Side-chain swaps in a minibinder against an Asgard Roadblock/LAMTOR2 domain protein

The target was a Roadblock/LAMTOR2 domain-containing protein from the Asgard group.

Target sequence: MSSHLDPAKEKELVELLMGLTNYADLDAIAVVSKQGVKLAYFATEDSEADPDLMAAVSAALLMTGDMAASKLELSDLYEVVVRGKDGFVVLSHAGEFLLMGSAKDLTSMGLAVTQMRKYAKEVGELLGQ

Starting binder sequence: MREKLERLDEYEILSTYKAWIGDKLLYVIRARDPDDPNIIDFFSFEVLPDGSKRFLDVIEIEQ

Structure prediction before any mutation:
Amino acid sequence: MSSHLDPAKEKELVELLMGLTNYADLDAIAVVSKQGVKLAYFATEDSEADPDLMAAVSAALLMTGDMAASKLELSDLYEVVVRGKDGFVVLSHAGEFLLMGSAKDLTSMGLAVTQMRKYAKEVGELLGQ
Amino acid sequence: MREKLERLDEYEILSTYKAWIGDKLLYVIRARDPDDPNIIDFFSFEVLPDGSKRFLDVIEIEQ
Repeated sequence: MSSHLDPAKEKELVELLMGLTNYADLDAIAVVSKQGVKLAYFATEDSEADPDLMAAVSAALLMTGDMAASKLELSDLYEVVVRGKDGFVVLSHAGEFLLMGSAKDLTSMGLAVTQMRKYAKEVGELLGQ
Repeated sequence: MREKLERLDEYEILSTYKAWIGDKLLYVIRARDPDDPNIIDFFSFEVLPDGSKRFLDVIEIEQ
């Protein structure tokens, strides 16, 4: 069974991630399956984030976020936001996949969360076809 | 888009990216169009095993 997307979907996915990086000030973006399979990664050249790190972080956030949503009766988890002193991470469901974005600057966090919701929907629809 | 690539030295480079999709490694340049400041161009290149870059495409996004 192939682990690769077909070329047309790969091109469309890259274009979606270019759009996301253009409208949100994210340093790194990753698309990962819920099983931890890395599908795509997009990061500024000087970013220290890497696909393996982002996959590990997304798995941890998904597990903890799912537990919190269940225990606190919030229904299905849609997104997790981690705000640190010097940056943030957003994890969103993208259909059966996960979209994660991070930045080392809090200035645009609200915009990034809003844009992540839009693009997570589009990525989920693209990959669900 | 080859004509845009030939004029890349006229572009204001905003950021550069490393990217990976499937089994391809990409290098991407986000740049402001020299003829229209409301247009952002994304130049994408495949990074080959020897480290050289092969031009793939340029995509315009209007601000």

All structures and binding outcomes described here were computed, and none was measured.

Variant I21K/D57E was predicted to be a much weaker binder than the starting design, which served as the first baseline. In the binder's first strand, Ile21 had packed against target Glu10, Val14 and Ala40, while Asp57 in its fourth strand had formed a salt bridge with target Lys11. The variant could not be placed reliably on the target. A charge beside the nonpolar Val14 and Ala40 may have been costly, although the swaps were not tested separately.

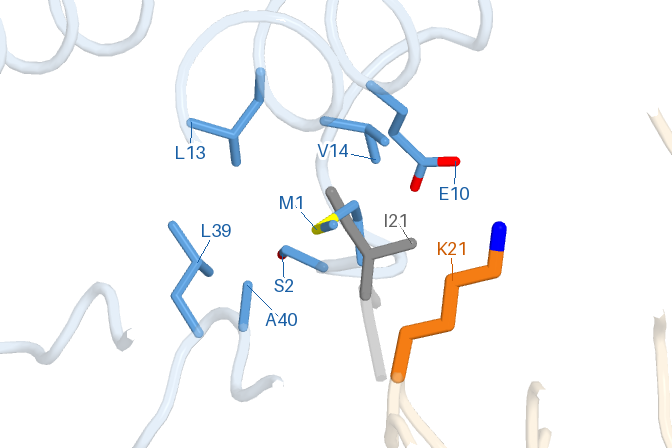
The I21K swap near target Glu10, Val14 and Ala40, with the old side chain in gray, the new one in orange and target residues in blue. Each close-up shows one of several predicted models, with close polar atoms joined by dashes; the description keeps to bonds found in a majority of the models.

Bearing F42P and Q63N, the binder was predicted to bind far less strongly. Binder Phe42, in the third strand, had rested on target helix residues Met18, Thr21 and Asn22, whereas the terminal Gln63 had only grazed the target. No dependable complex emerged. Proline removes both the aromatic ring and a backbone hydrogen-bond donor, making it the likelier cause.

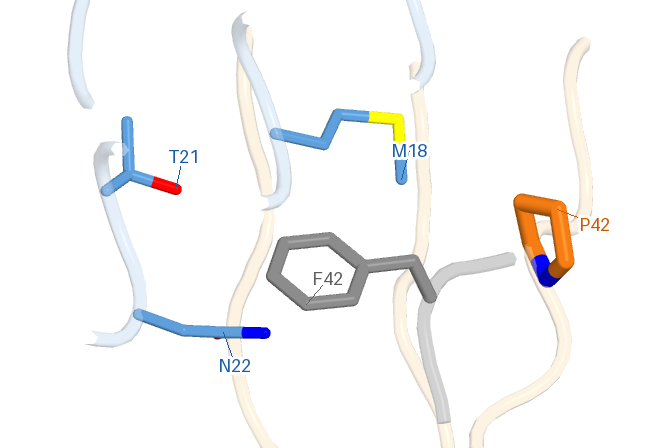
The F42P swap with target Met18, Thr21 and Asn22.

The predicted effect of Y27W and F42A was a large drop in target engagement. Trp27, in the binder's second strand, gained a hydrogen bond to target Glu45, but Ala42 reached only target Met18, giving up Thr21 and Asn22. A methyl group probably covered too little of this helix.

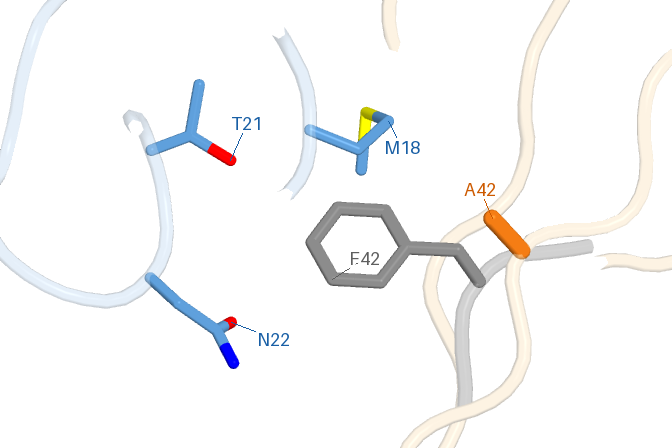
The F42A swap with target Met18, Thr21 and Asn22.

Once T16M and K18P were introduced, the binder became much weaker in the prediction. Both lay in its first strand, which paired with a target strand. Methionine lost the hydrogen bonds that Thr16 had made to target Glu45. Proline retained backbone bonding to target Ala43, but lacked the lysine's packing on target Tyr41 and its hydrogen bond to the backbone of target Ser47. Either loss could have loosened the pairing.

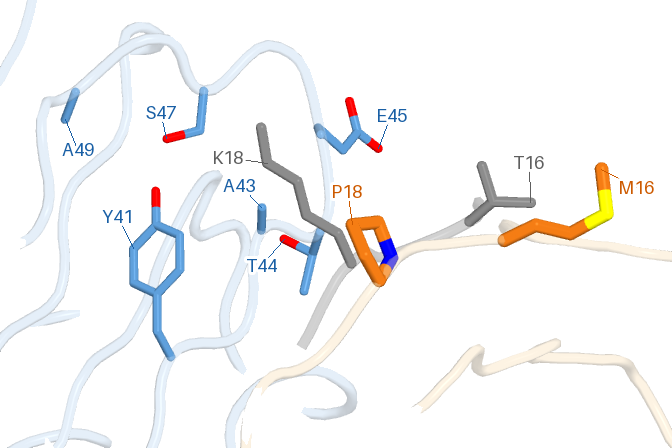
The K18P and T16M swaps with target Tyr41, Ala43, Glu45 and Ser47.

For the A19Y/I61S variant, predicted affinity declined sharply, and the binding arrangement was uncertain. Binder Ala19 had sat against target Phe42, where tyrosine may have been too bulky. In the binder's fourth strand, Ile61 had covered target Asn22 and Tyr23, a role for which the small, polar serine seemed poorly suited.

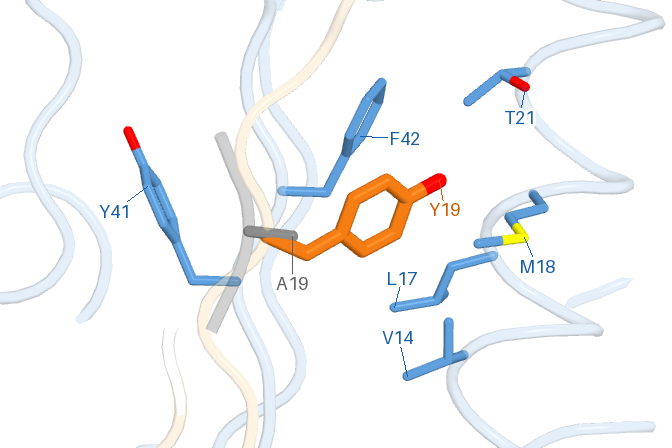
The A19Y swap with target Val14, Met18 and Phe42.

Introducing Y17F and W20F into the first strand gave tighter predicted binding. Binder Phe17 lost the tyrosine's hydrogen bond to target Thr21 but still packed on target Thr21, Phe42, Ala43 and Thr44. Binder Phe20 kept the tryptophan's contacts with target Lys38, Ala40 and Tyr41 and traded Leu39 for Pro51, suggesting that the smaller ring fitted this surface better. Both swaps were carried into the new baseline.

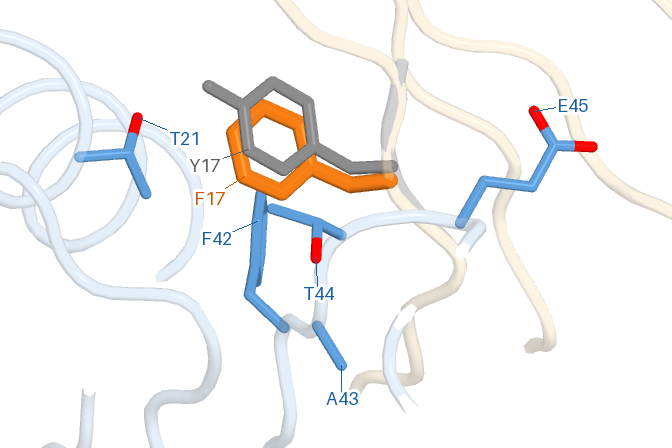
The Y17F swap with target Thr21, Phe42, Ala43 and Thr44.

Variant F20R/F42Y behaved in the prediction much like the baseline, which was retained. Binder Arg20 kept backbone bonding to target Tyr41 but lost the ring's packing and brought a positive charge near target Lys38. Binder Tyr42 preserved the packing on target Met18 and Asn22, adding hydrogen bonds to their backbone and to target Thr21. A gain at one site may have offset a loss at the other.

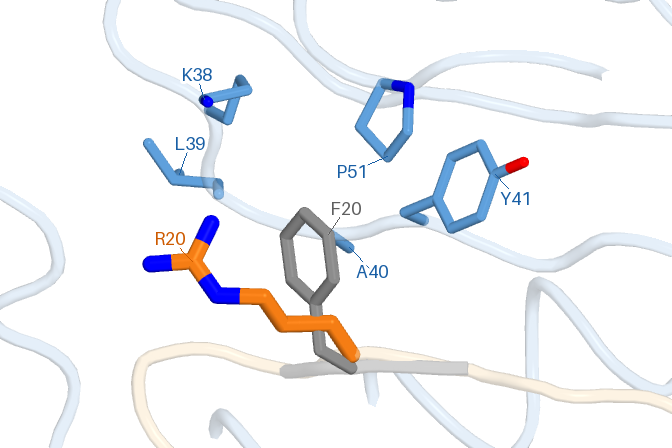
The F20R swap with target Lys38, Ala40, Tyr41 and Pro51.

Bearing F20R and Q63M, the binder was expected to bind less strongly. Of the phenylalanine's target partners, Arg20 kept only Tyr41. Binder Met63 gained contact with target Asn22, while the nearby Ile61 and Glu62 let go of target Tyr23. The result was consistent with an arginine penalty that Tyr42 had previously masked, though Met63 could also have contributed.

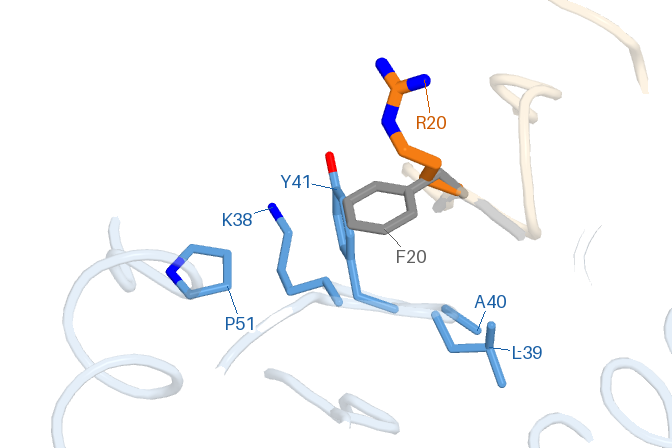
The F20R swap with target Lys38, Tyr41 and Pro51.

With K18W and Q63L, predicted target engagement was greatly reduced. Binder Trp18 maintained backbone bonding to target Ala43 and packing on target Glu45, and binder Leu63 gained contact with target Asn22. Binder Phe20, however, lost target Ala40 and Pro51. The bulky indole may have disturbed this neighbor, and it removed a positive charge near the acidic Glu45.

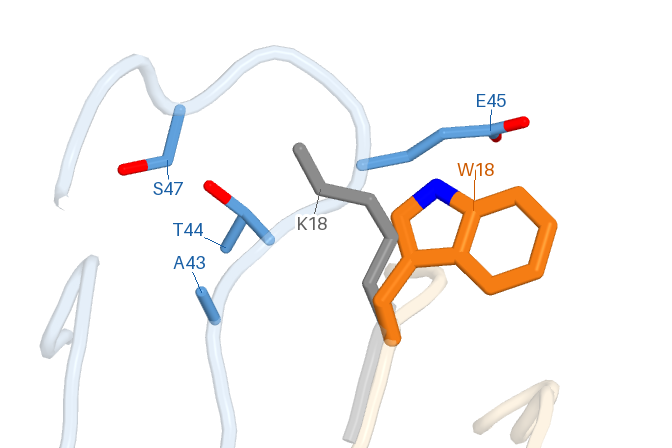
The K18W swap with target Ala43, Glu45 and Ser47.

Once I21V and I59N were introduced, the binder became tighter in the prediction. Binder Val21 stayed against target Glu10 and Val14 but no longer reached Leu13. In the fourth strand, binder Asn59 kept target Met18 and released Glu15. These reduced contacts did not readily explain the gain. The variant became the baseline.

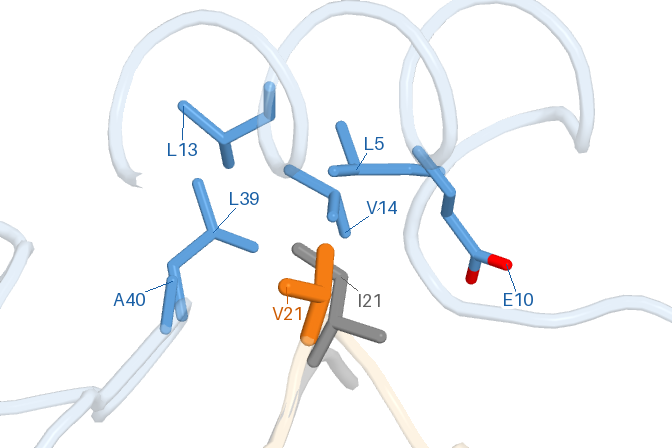
The I21V swap with target Glu10, Leu13 and Val14.

For the F20W/K24R variant, predicted affinity declined. Restoring tryptophan at binder position 20 preserved packing on target Lys38 but lost it on Leu39, Ala40, Tyr41 and Pro51. In the second strand, binder Arg24 only brushed target Glu10, as lysine had. This again suggested that phenylalanine was the better-fitting ring.

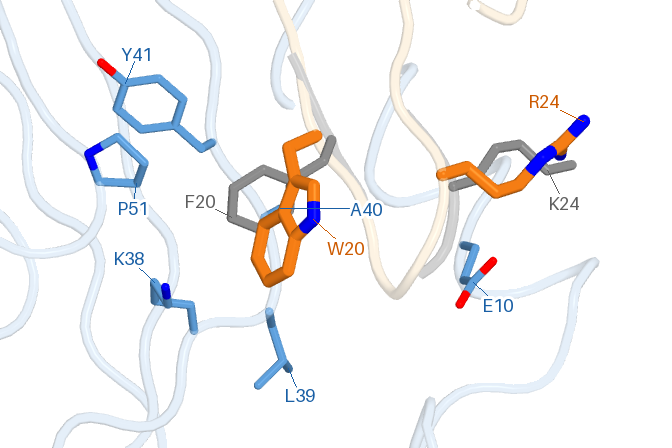
The F20W and K24R swaps with target Glu10, Lys38, Tyr41 and Pro51.

Introducing K18L and F42M gave far looser predicted binding, with no well-defined complex. Leucine could not replace the side-chain hydrogen bond from binder Lys18 to the backbone of target Ser47, and methionine offered no flat ring to lay on target Met18 and Asn22. Either change might have been responsible.

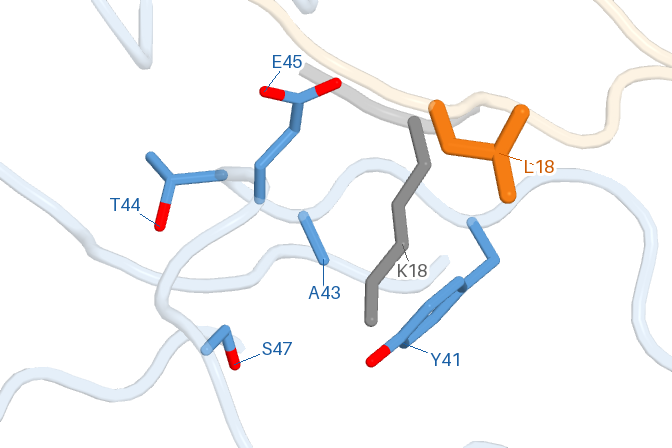
The K18L swap with target Tyr41, Ala43, Glu45 and Ser47.

Variant F20E/N59K was modelled as a compromised binder. Binder Glu20 formed a salt bridge with target Lys38 but surrendered all the ring's packing. Binder Lys59 shifted from target Met18 to Glu15, and binder Ile61 lost target Asn22 and Tyr23. The new charge pair apparently did not compensate for the lost packing.

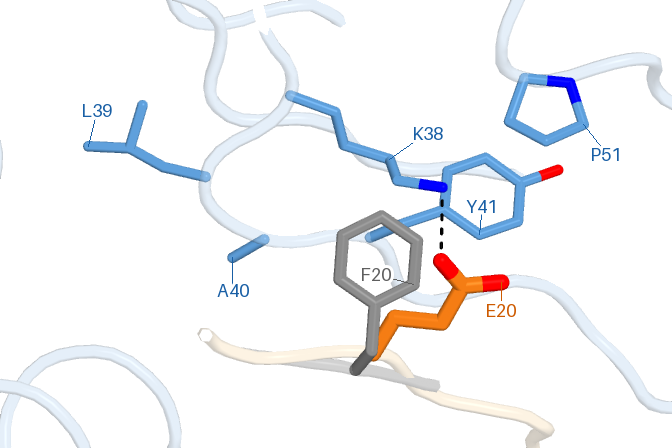
The F20E swap with target Lys38, Tyr41 and Pro51.

Bearing L26M and N59H, the binder was predicted to bind more strongly. In the binder's second strand, Met26 packed on target Val14, which leucine had scarcely reached. Binder His59 spanned target Glu15 and Met18, where asparagine had touched only Met18, and binder Val28 regained Met18. Fuller coverage of this helix plausibly outweighed lost backbone bonding between binder Thr16 and target Glu45. Both swaps joined the baseline.

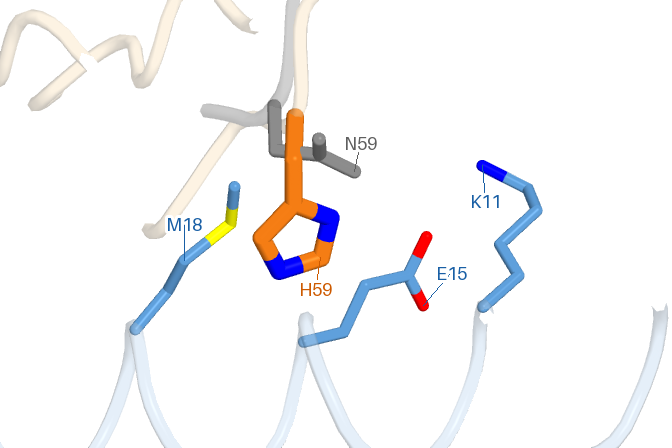
The N59H swap with target Lys11, Glu15 and Met18.

The computed effect of K18Y and H59I was a steep fall in target engagement. Binder Ile59 contacted the same target residues as histidine. Binder Tyr18 kept target Glu45 and backbone bonding to Ala43, but lost target Tyr41 and the hydrogen bond to Ser47, which made it the more likely cause. Binder Met26 also left target Val14.

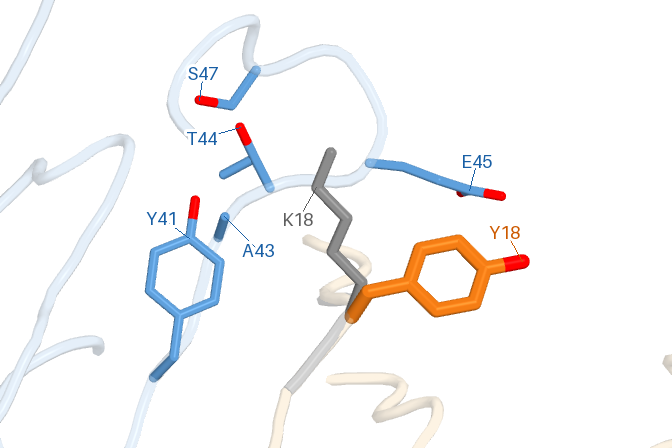
The K18Y swap with target Tyr41, Ala43, Glu45 and Ser47.

Once K18N and V28K were introduced, the predicted complex became much weaker. Binder Asn18 retained only backbone bonding to target Ala43, presumably lacking the lysine's reach. In the second strand, binder Lys28 touched target Met18 and Phe42 as valine had, but placed a charge on a hydrophobic patch, which may have added to the loss.

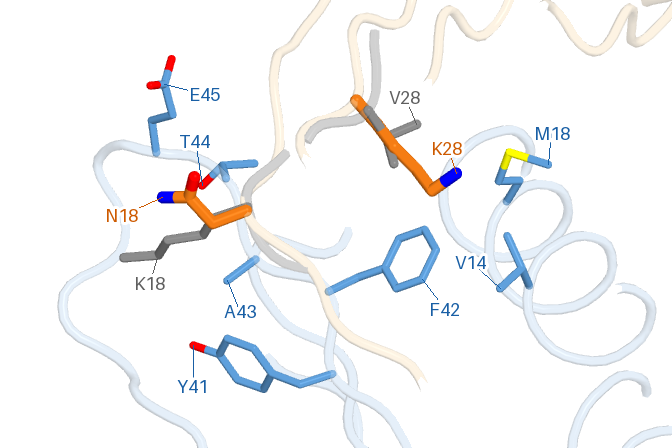
The K18N and V28K swaps with target Met18, Tyr41, Phe42 and Ala43.

For the F20Y/V21F variant, expected affinity fell. Binder Phe21 extended the valine's contacts to target Leu13, Leu17 and Phe42. However, binder Tyr20 lost target Lys38, Ala40 and Pro51, and binder Met26 lost target Val14. The larger side chains may have displaced neighboring packing.

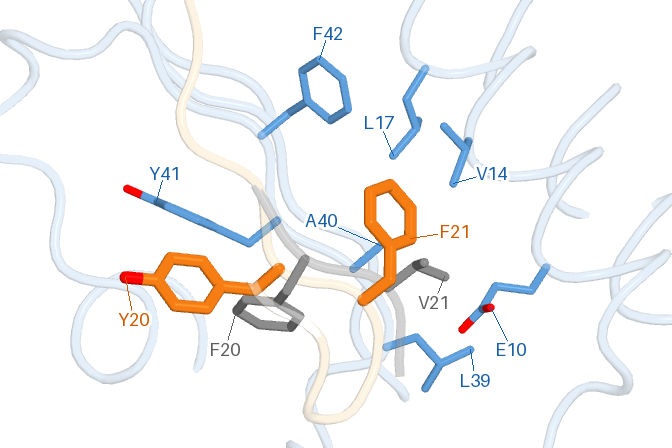
The V21F and F20Y swaps with target Val14, Leu17, Ala40 and Tyr41.

Introducing K18V and V21K led to much looser predicted binding. Binder Val18 made only backbone contact with target Ala43. Binder Lys21 remained on target Glu10 and Val14 but lost Ala40, and the adjacent binder Phe20 lost target Lys38, Ala40 and Pro51. Moving the lysine along the strand thus appeared to remove a charge from a suitable site and add one at a largely nonpolar site.

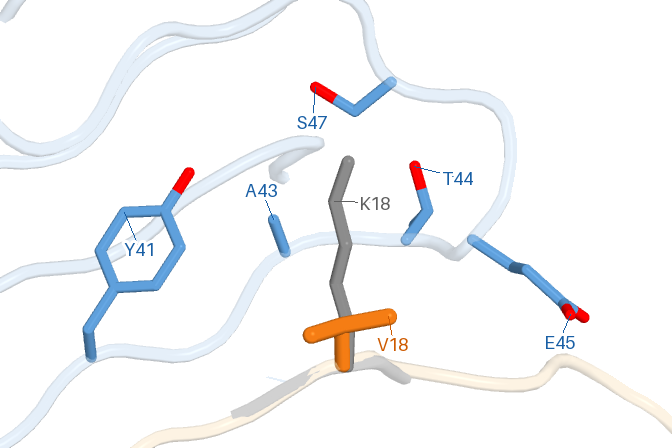
The K18V swap with target Tyr41, Ala43, Glu45 and Ser47.

Variant V28Y/I61M was predicted to be a severely compromised binder. Binder Tyr28 added target Val14 to the valine's contacts, while binder Met61 abandoned target Asn22 and Tyr23 for Met18 and Gly19. Binder Lys18 also lost its packing on target Tyr41 and Glu45. Crowding around target Met18 may have shifted the binder's sheet.

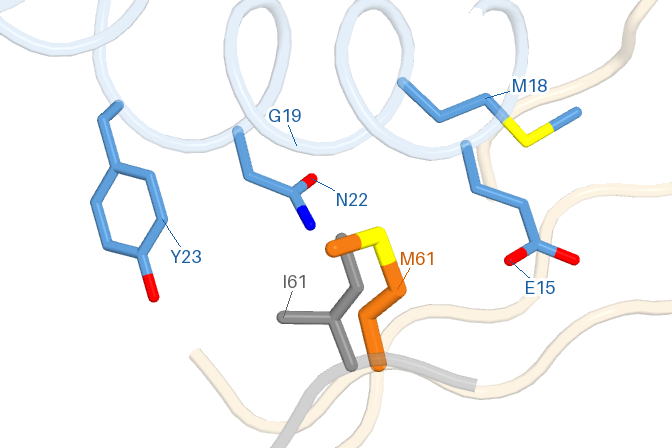
The I61M swap with target Met18, Gly19, Asn22 and Tyr23.

The best design overall was the L26M/N59H variant, which differed from the start by Y17F, W20F, I21V, L26M and I59H. It had a confidently modelled interface and was predicted to bind far more strongly than the starting design.

Final binder sequence: MREKLERLDEYEILSTFKAFVGDKLMYVIRARDPDDPNIIDFFSFEVLPDGSKRFLDVHEIEQ

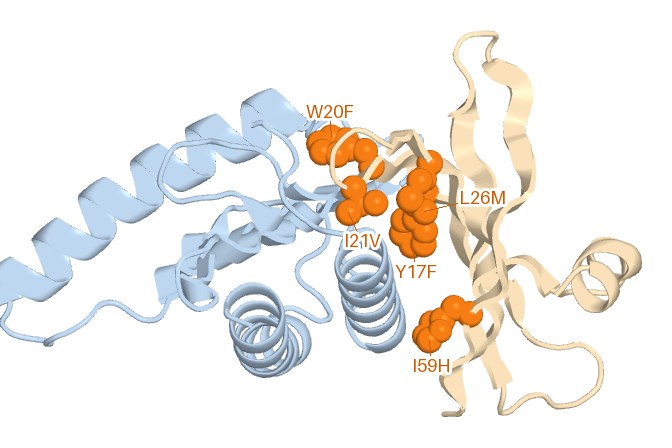
The final complex, with the target in pale blue, the binder in pale orange and side chains that differ from the start as orange spheres.

Because every variant carried paired swaps, the preferences at individual positions remained inferences. The predictions favored a binder strand pairing with the target backbone at Leu39, Tyr41 and Ala43. Along that binder strand, they favored Thr16 hydrogen-bonded to target Glu45, Phe17 and a small Ala19 against target Phe42, Phe20 over target Lys38, Tyr41 and Pro51, and a compact, nonpolar Val21 beside target Val14. Binder Lys18, long enough to lie along target Tyr41 and reach the Ser47 backbone, appeared especially important, since every variant replacing it fared far worse.

Against the target helix, the predictions favored binder Met26 on Val14, binder Val28 and His59 on Met18, an aromatic ring at binder position 42 over Met18 and Asn22, and binder Ile61 on Asn22 and Tyr23. The binder's Arg30 hydrogen bond to target Asn22 and its Asp57 salt bridge to target Lys11 persisted in the final model. The predictions argued against proline in the contacting strands, charges at binder positions 20, 21 and 28, rings larger than phenylalanine at position 20, and added bulk at positions 19, 21 and 28, even where that bulk made new contacts.